Engineer: The target is actinodefensin-associated protein B from Promicromonosporaceae, possibly just one domain of it, and the binder is a nanobody.

Target sequence: MALRYRLADQVTSTPTPDGGSVLIDVARDRVYALNPTAAALLCTLVEGPGGPIPDIVERIARQDDTQAATWTEHLRTTLLGGRLIQEAGA

Starting nanobody: QVQLVETGGGLVQAGGSLRLSCAASGSTFSIRVMGWFRQAPGKEREFVATINWIGGSTYYADSVKGRFTISRDNGKNMVYLQMHSLKPEDTAIYYCAASRADFAFPAEDYDYWGQGTQVTVSS

Folding the sequences together gives this model.
Amino acid sequence: MALRYRLADQVTSTPTPDGGSVLIDVARDRVYALNPTAAALLCTLVEGPGGPIPDIVERIARQDDTQAATWTEHLRTTLLGGRLIQEAGA
Amino acid sequence: QVQLVETGGGLVQAGGSLRLSCAASGSTFSIRVMGWFRQAPGKEREFVATINWIGGSTYYADSVKGRFTISRDNGKNMVYLQMHSLKPEDTAIYYCAASRADFAFPAEDYDYWGQGTQVTVSS
């Protein structure tokens, strides 16, 4: 699981004013809303290990560092299951 | 408004099995995630398992992986938690929860909660 991810080819992301984002899956005609926490966790999946850590994720990790990893894995599993992300650099 | 009702709790010996059910009624079209949390006496409510409408994805707490299975009955607004190899540490009130959000992580992301069903696992 130490891989980087990218949005699936058919998926686009648009930031929202609250710090979240919207994912649009044009092939399936579906829209998904990410709140600021979920959007920040997605950024950590895209950047991979050793990348910049968003402030929201850093605050979560300061309270409980296993929680940030747990929610990231939860998001990864959900997005992979929905085919919204894929492994980068195969 | 959405109402969630849990059933299936009870007393079971260690190593035993139980199946919890959660029936959702009301304005259920808005529900995107359903899951289970549990709370033991003197502890905070903790995440157990979730099933997400996105691809039918499931996710489990490490403490229950391999022993518990969350599933959904399409078209019936029912979610189940099949529990095997139960341990005394699984003793808790189990709550069904539902969220309108596409992604839900902490308990605060869940909009609707059941009243809970007691599971007691004896040695």

What does the site look like?

Analyst: It is mostly helical, including target A38, L41, W71, H74, L75, T78 and L79, beside a strand from V31 to L34 and the loop residue N35. The nanobody's CDR3 reaches both strand and helices, while CDR2 lies mainly against the helix bearing H74. Numbering is sequential along each chain, not by an antibody scheme. All structures and effects on binding here are a model's predictions, not measurements.

Engineer: Every mutation is in the nanobody, made on the template, meaning the best design so far. How does the mutant with Y59K in CDR2 and F105M in CDR3 rank against the start?

Analyst: Below it in predicted binding, so the template stays. Binder Y59 hydrogen-bonds to the target's T70 backbone and touches E73 and H74; lysine keeps only H74. Binder F105 sits against target A38, L41, W71, H74 and L75, while the slimmer methionine reaches just W71 and H74. Either loss could be responsible.

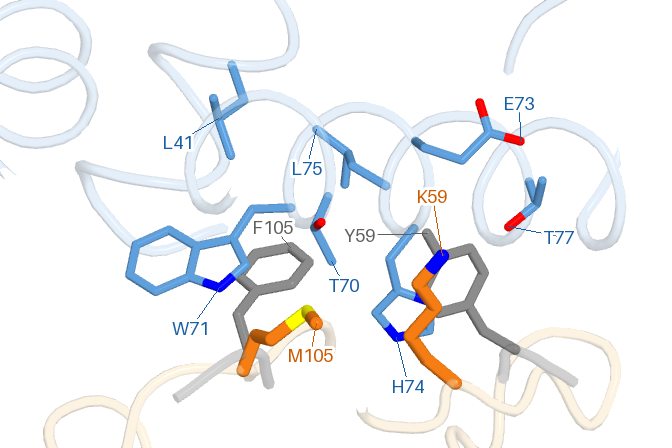
F105M and Y59K near target L41, W71 and H74, with old side chains gray, new ones orange and target residues blue. Throughout, dashed lines are the polar contacts of just the one model drawn; the description keeps to bonds found in a majority of the models.

Engineer: Where does F103W, in CDR3, stand relative to the template?

Analyst: Ahead, by prediction, and it becomes the template. Tryptophan retains phenylalanine's contacts with target Y32, L34, L75, T78 and L79, though not A33, and adds a hydrogen bond to T78 and another from its own backbone to N35. The pose shifts, bringing the binder's framework F47 onto target Q67 and W71. The larger ring, with its NH donor, probably suits a greasy pocket edged by a hydroxyl.

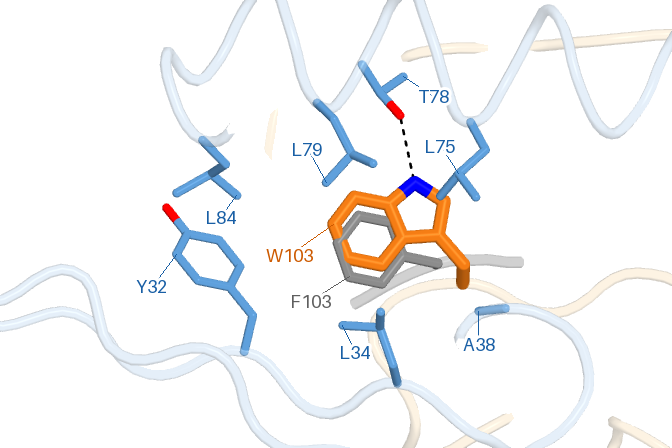
F103W among target Y32, L34, L75, T78 and L79.

Engineer: Does D102N, next door, damage binding?

Analyst: It does; predicted binding suffers, and aspartate stays. Both residues lie against target Y32 and hydrogen-bond to the A33 backbone through side chain and main chain. The contacts don't explain the drop, though a carboxylate may be the stronger acceptor.

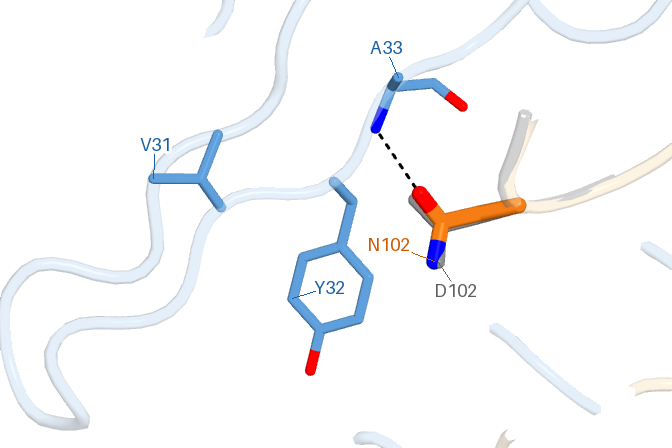
D102N beside target V31, Y32 and A33.

Engineer: Do A101G and W103F together help or hurt?

Analyst: They hurt predicted binding badly. Glycine gives up alanine's contact with target N35, and phenylalanine lacks the hydrogen bonds to N35 and T78. Binder E108 also loses a salt bridge to the target's R59. The reversal undoes an earlier gain, and glycine may loosen CDR3 besides.

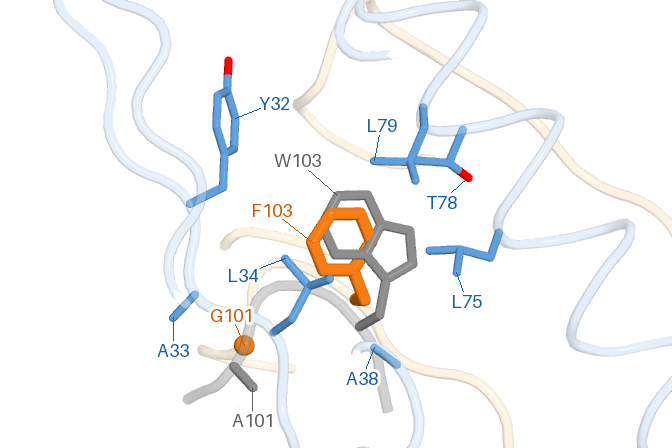
W103F and A101G, with target Y32, L34, L75 and T78.

Engineer: How does D109I rank?

Analyst: Far below the template in the model. Binder D109, in CDR3, hydrogen-bonds to target N35 and T37. Isoleucine cannot offer those polar side chains a partner, and the mutant has no reliable predicted placement.

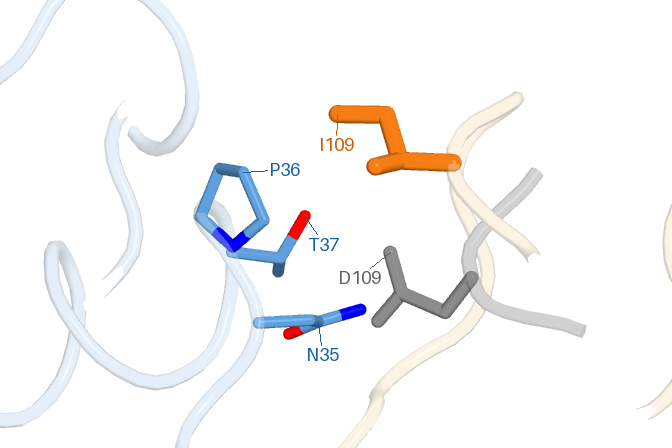
D109I near target N35, P36 and T37.

Engineer: Where does F105D stand?

Analyst: Far behind, as predicted binding goes. The template's F105 nestles among target T37, A38, L41, W71 and L75. With aspartate the model finds no convincing complex, presumably because a small charged group is a poor substitute for a ring on this largely hydrophobic patch.

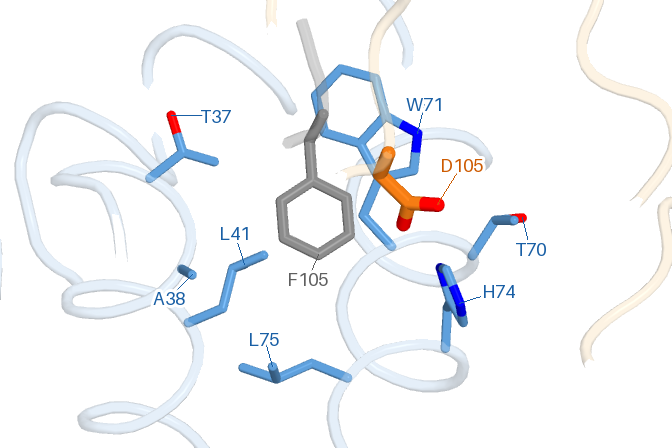
F105D among target A38, L41, W71 and L75.

Engineer: Does pairing N52V with Y59K, both in CDR2, damage binding?

Analyst: It does; predicted binding suffers heavily. Binder N52 only grazes target H74, and valine makes no lasting contact. Lysine keeps H74 but trades tyrosine's contact with W71 for T70, and binder F47 leaves target Q67 and W71. The blame can't be divided between the mutations.

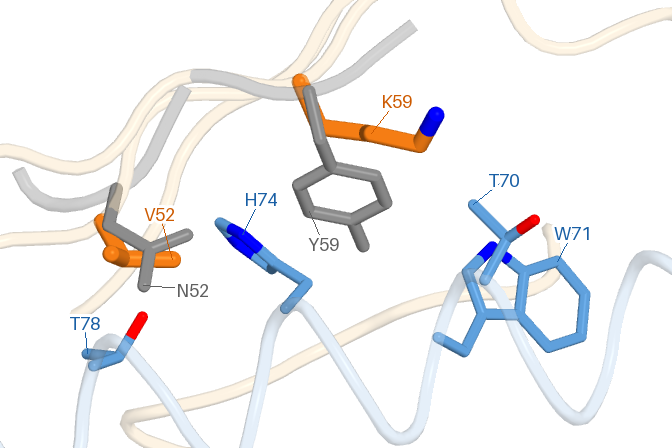
Y59K and N52V, with target T70, W71, H74 and T78.

Engineer: Do I54L and Y59R, also in CDR2, help or hurt?

Analyst: They help predicted binding, and both enter the template. Leucine reaches target Y32, where isoleucine had no stable contact, perhaps because it branches farther from the backbone. Arginine touches H74 but not W71. Binder F47 again leaves target Q67 and W71, and binder W103 leaves Y32, so those contacts seem dispensable. Neither mutation can be credited alone.

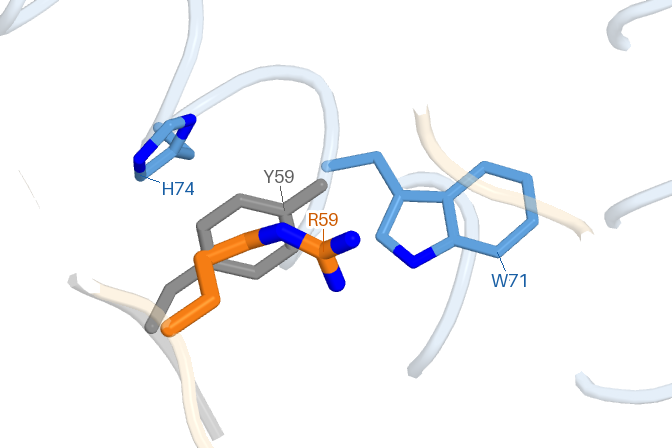
Y59R beside target W71 and H74.

Engineer: How does N52W rank against this template?

Analyst: Far below it, by prediction. Tryptophan rests against target H74, which asparagine merely brushes, so the contacts don't account for the result. The bulky ring might disturb CDR2; more contact evidently need not mean a better design.

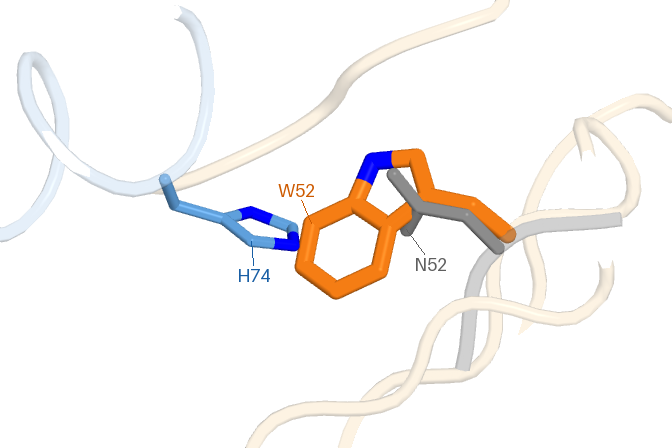
N52W beside target H74.

Engineer: Where does D102I stand?

Analyst: Far behind in predicted binding, with no dependable pose. Binder D102 grips the backbone of target A33, on the strand. Isoleucine can't make the side-chain hydrogen bond, and its branching may hinder the main-chain one.

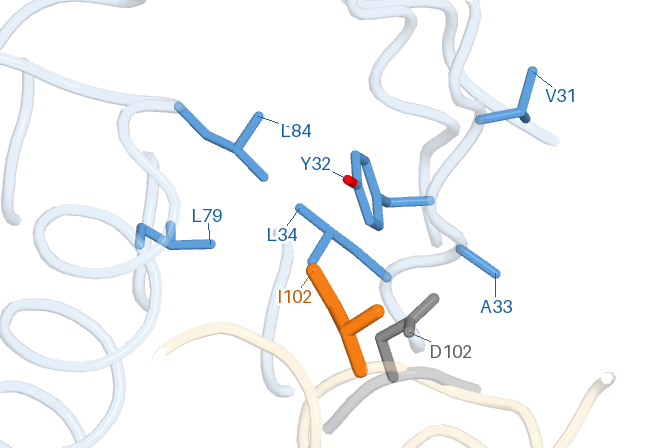
D102I near target V31, Y32, A33 and L34.

Engineer: Does D109N damage binding?

Analyst: It does, severely, in the prediction. Asparagine is close to aspartate in size and could in principle hydrogen-bond to target N35 and T37, yet the model cannot place the mutant with confidence. That suggests the carboxylate itself matters, through its charge or its paired acceptor oxygens.

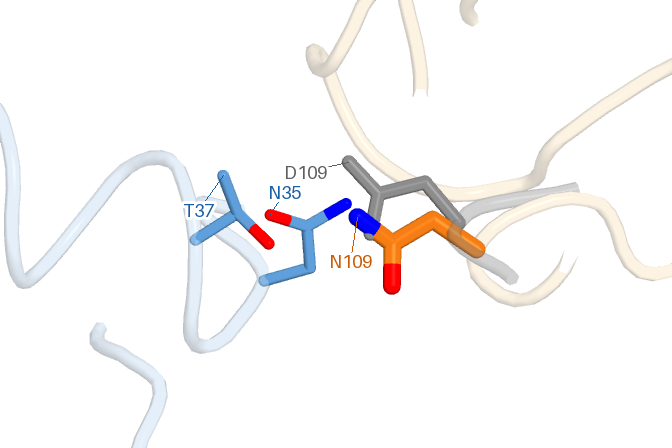
D109N laid onto the template's pose, beside target N35 and T37.

Engineer: Do A101R and P106D, in CDR3, help or hurt?

Analyst: They hurt greatly in the model, leaving the pose uncertain. Binder A101 sits against target N35, and binder P106 against target W71. Arginine may crowd the first spot, while aspartate removes both a nonpolar contact and proline's stiffening of the loop. Either might be enough.

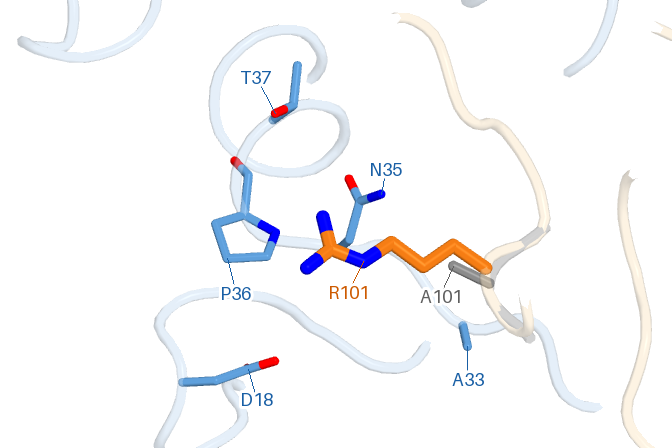
A101R laid onto the template's pose, near target D18, A33, N35 and T37.

Engineer: How does D109H rank?

Analyst: Far below the template in predicted binding, with no trustworthy docking. Histidine can form hydrogen bonds, but it is bulkier than aspartate and lacks the negative charge. As with isoleucine and asparagine, it appears unable to take over the link to target N35 and T37.

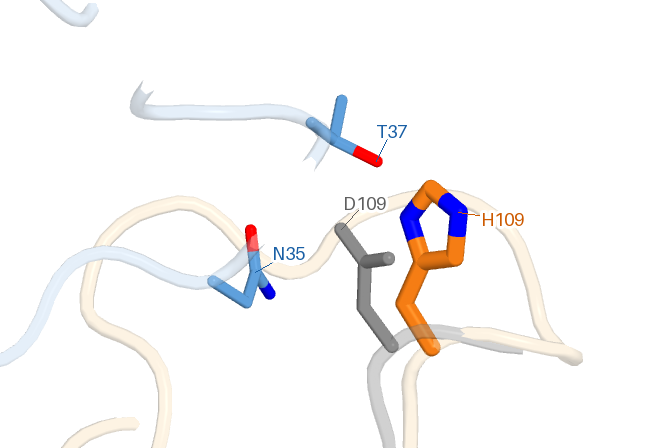
D109H laid onto the template's pose, next to target N35 and T37.

Engineer: Where does the mutant with R59H and W103H stand?

Analyst: Far behind, by prediction. Binder H59 touches target H74 just as arginine does. Binder H103 keeps the backbone bond to target N35 and contact with L75 and T78, but loses L34, L79 and the T78 hydrogen bond, and the pose moves. An underfilled pocket is a plausible cause, though R59H may contribute.

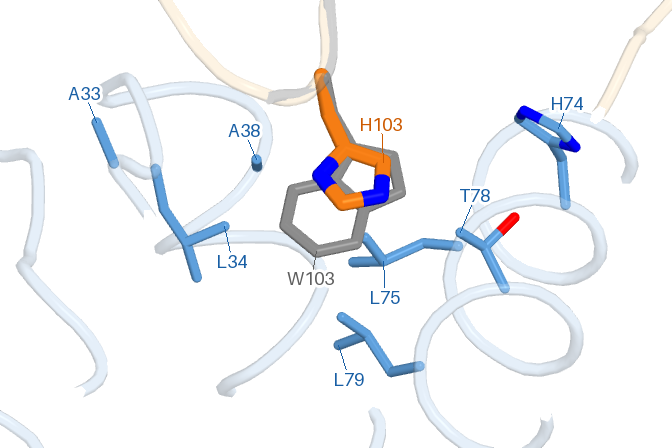
W103H among target L34, L75, T78 and L79.

Engineer: Does D102T damage binding?

Analyst: It does; predicted binding falls sharply, and no clear pose emerges. Threonine is polar, but its short, branched side chain probably can't reproduce aspartate's hydrogen bond to the target's A33 backbone.

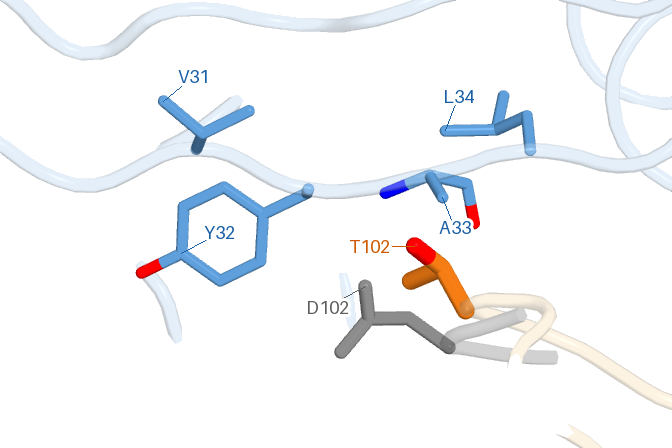
D102T laid onto the template's pose, alongside target Y32, A33 and L34.

Engineer: Do S57Y, in CDR2, and D102N together help or hurt?

Analyst: They hurt a great deal in the prediction, and the complex is no longer well defined. Binder S57 just skims target H74 and T78, where tyrosine may be too large. D102N alone did less harm and kept its hold on target A33, which casts suspicion on tyrosine, although that was on an earlier template.

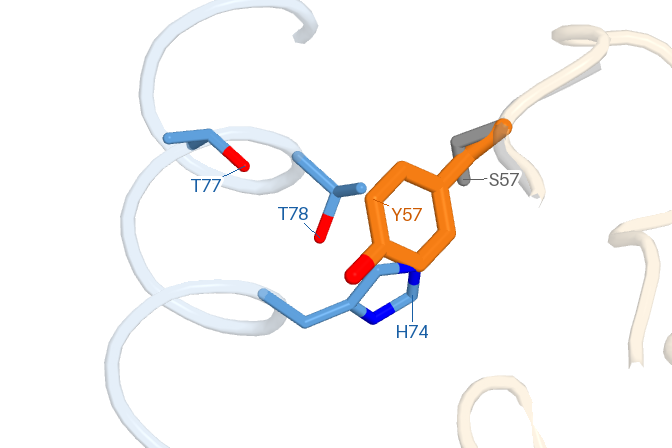
S57Y laid onto the template's pose, near target H74, T77 and T78.

Engineer: How does W103Y rank?

Analyst: Far below the template in predicted binding, without a credible pose. Tryptophan lies against target L34, L75 and L79 while hydrogen-bonding to T78. Tyrosine is aromatic too, but may push its hydroxyl in among the leucines. Size alone seems an unlikely explanation, since phenylalanine does dock here.

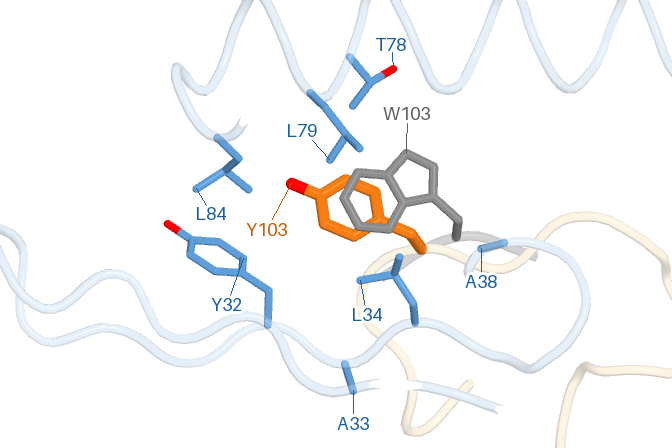
W103Y with target Y32, L34, T78 and L79.

Engineer: Where does R59T stand?

Analyst: Ahead in predicted binding, so it becomes the template. Arginine only leans on target H74, whereas threonine also hydrogen-bonds to it. Binder F47 regains target Q67 and W71, and binder W103 regains Y32. A compact hydroxyl side chain probably suits the histidine and lets neighboring residues settle in.

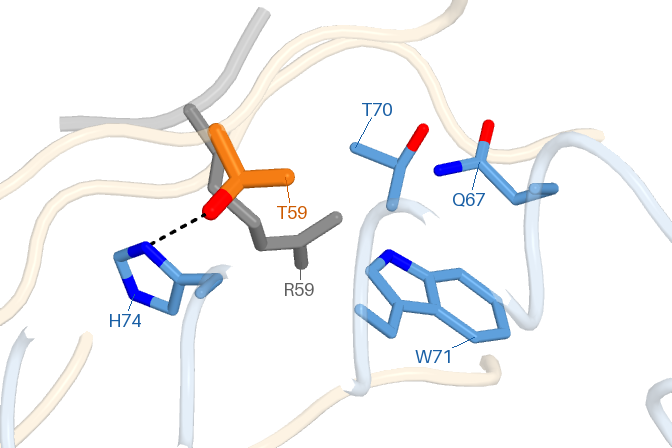
R59T with target Q67, T70, W71 and H74.

Engineer: Does W103V damage binding?

Analyst: It does; predicted binding suffers greatly. Of tryptophan's partners, valine keeps only target L75, and the hydrogen bonds to N35 and T78 vanish. The pose shifts, putting binder R32 near the like-charged target R30, and a new bond from binder N52 to target T78 does not compensate. Valine is hydrophobic but apparently too small to span the pocket.

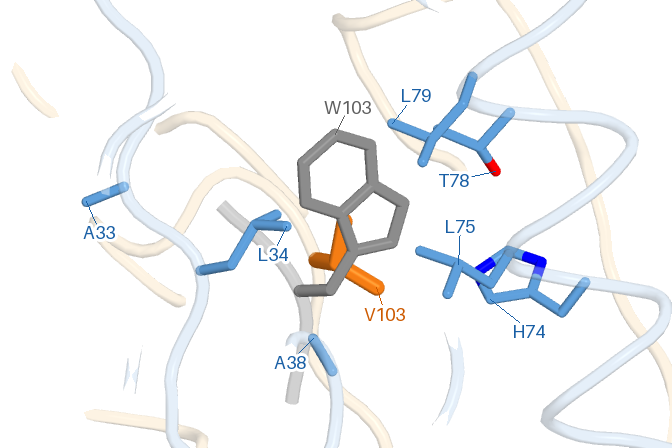
W103V among target L34, L75, T78 and L79.

Engineer: Which design comes out best overall?

Analyst: The one carrying I54L, Y59T and F103W relative to the start. It is predicted to bind far better than the starting nanobody, with a confidently modelled interface.

Final sequence: QVQLVETGGGLVQAGGSLRLSCAASGSTFSIRVMGWFRQAPGKEREFVATINWLGGSTTYADSVKGRFTISRDNGKNMVYLQMHSLKPEDTAIYYCAASRADWAFPAEDYDYWGQGTQVTVSS

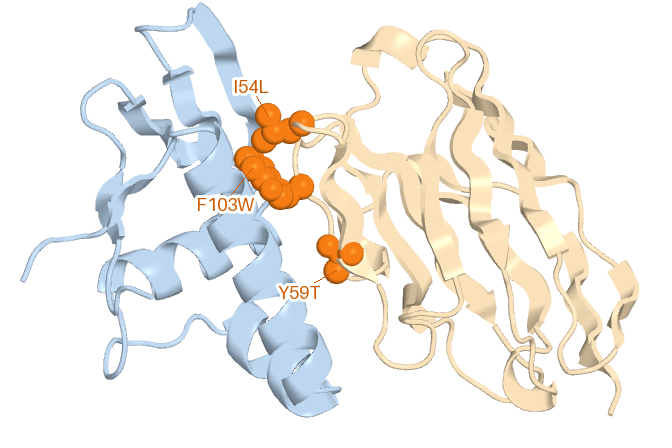
The whole final complex, target pale blue and binder pale orange, with side chains that differ from the start as orange spheres.

Engineer: What does this target want from a binder?

Analyst: The predictions favor an interface carried by CDR3. Tryptophan at binder 103 fills the pocket of target Y32, L34, L75 and L79 and hydrogen-bonds to T78. Beside it, binder F105 and P106 provide nonpolar cover around target W71. Aspartates at binder 102 and 109 hold the target's A33 backbone and its N35 and T37, respectively, and even asparagine is a worse choice at both. Binder A101 fits against target N35, and binder E108 pairs with target R59.

Outside CDR3, they favor threonine at binder 59 for target H74, with framework F47 against target Q67 and W71. Leucine at binder 54 reaches target Y32, though its benefit is never isolated. They argue against a smaller residue or tyrosine at binder 103, aspartate at 105, replacing either aspartate at 102 or 109, and bulky rings at 52 and possibly 57.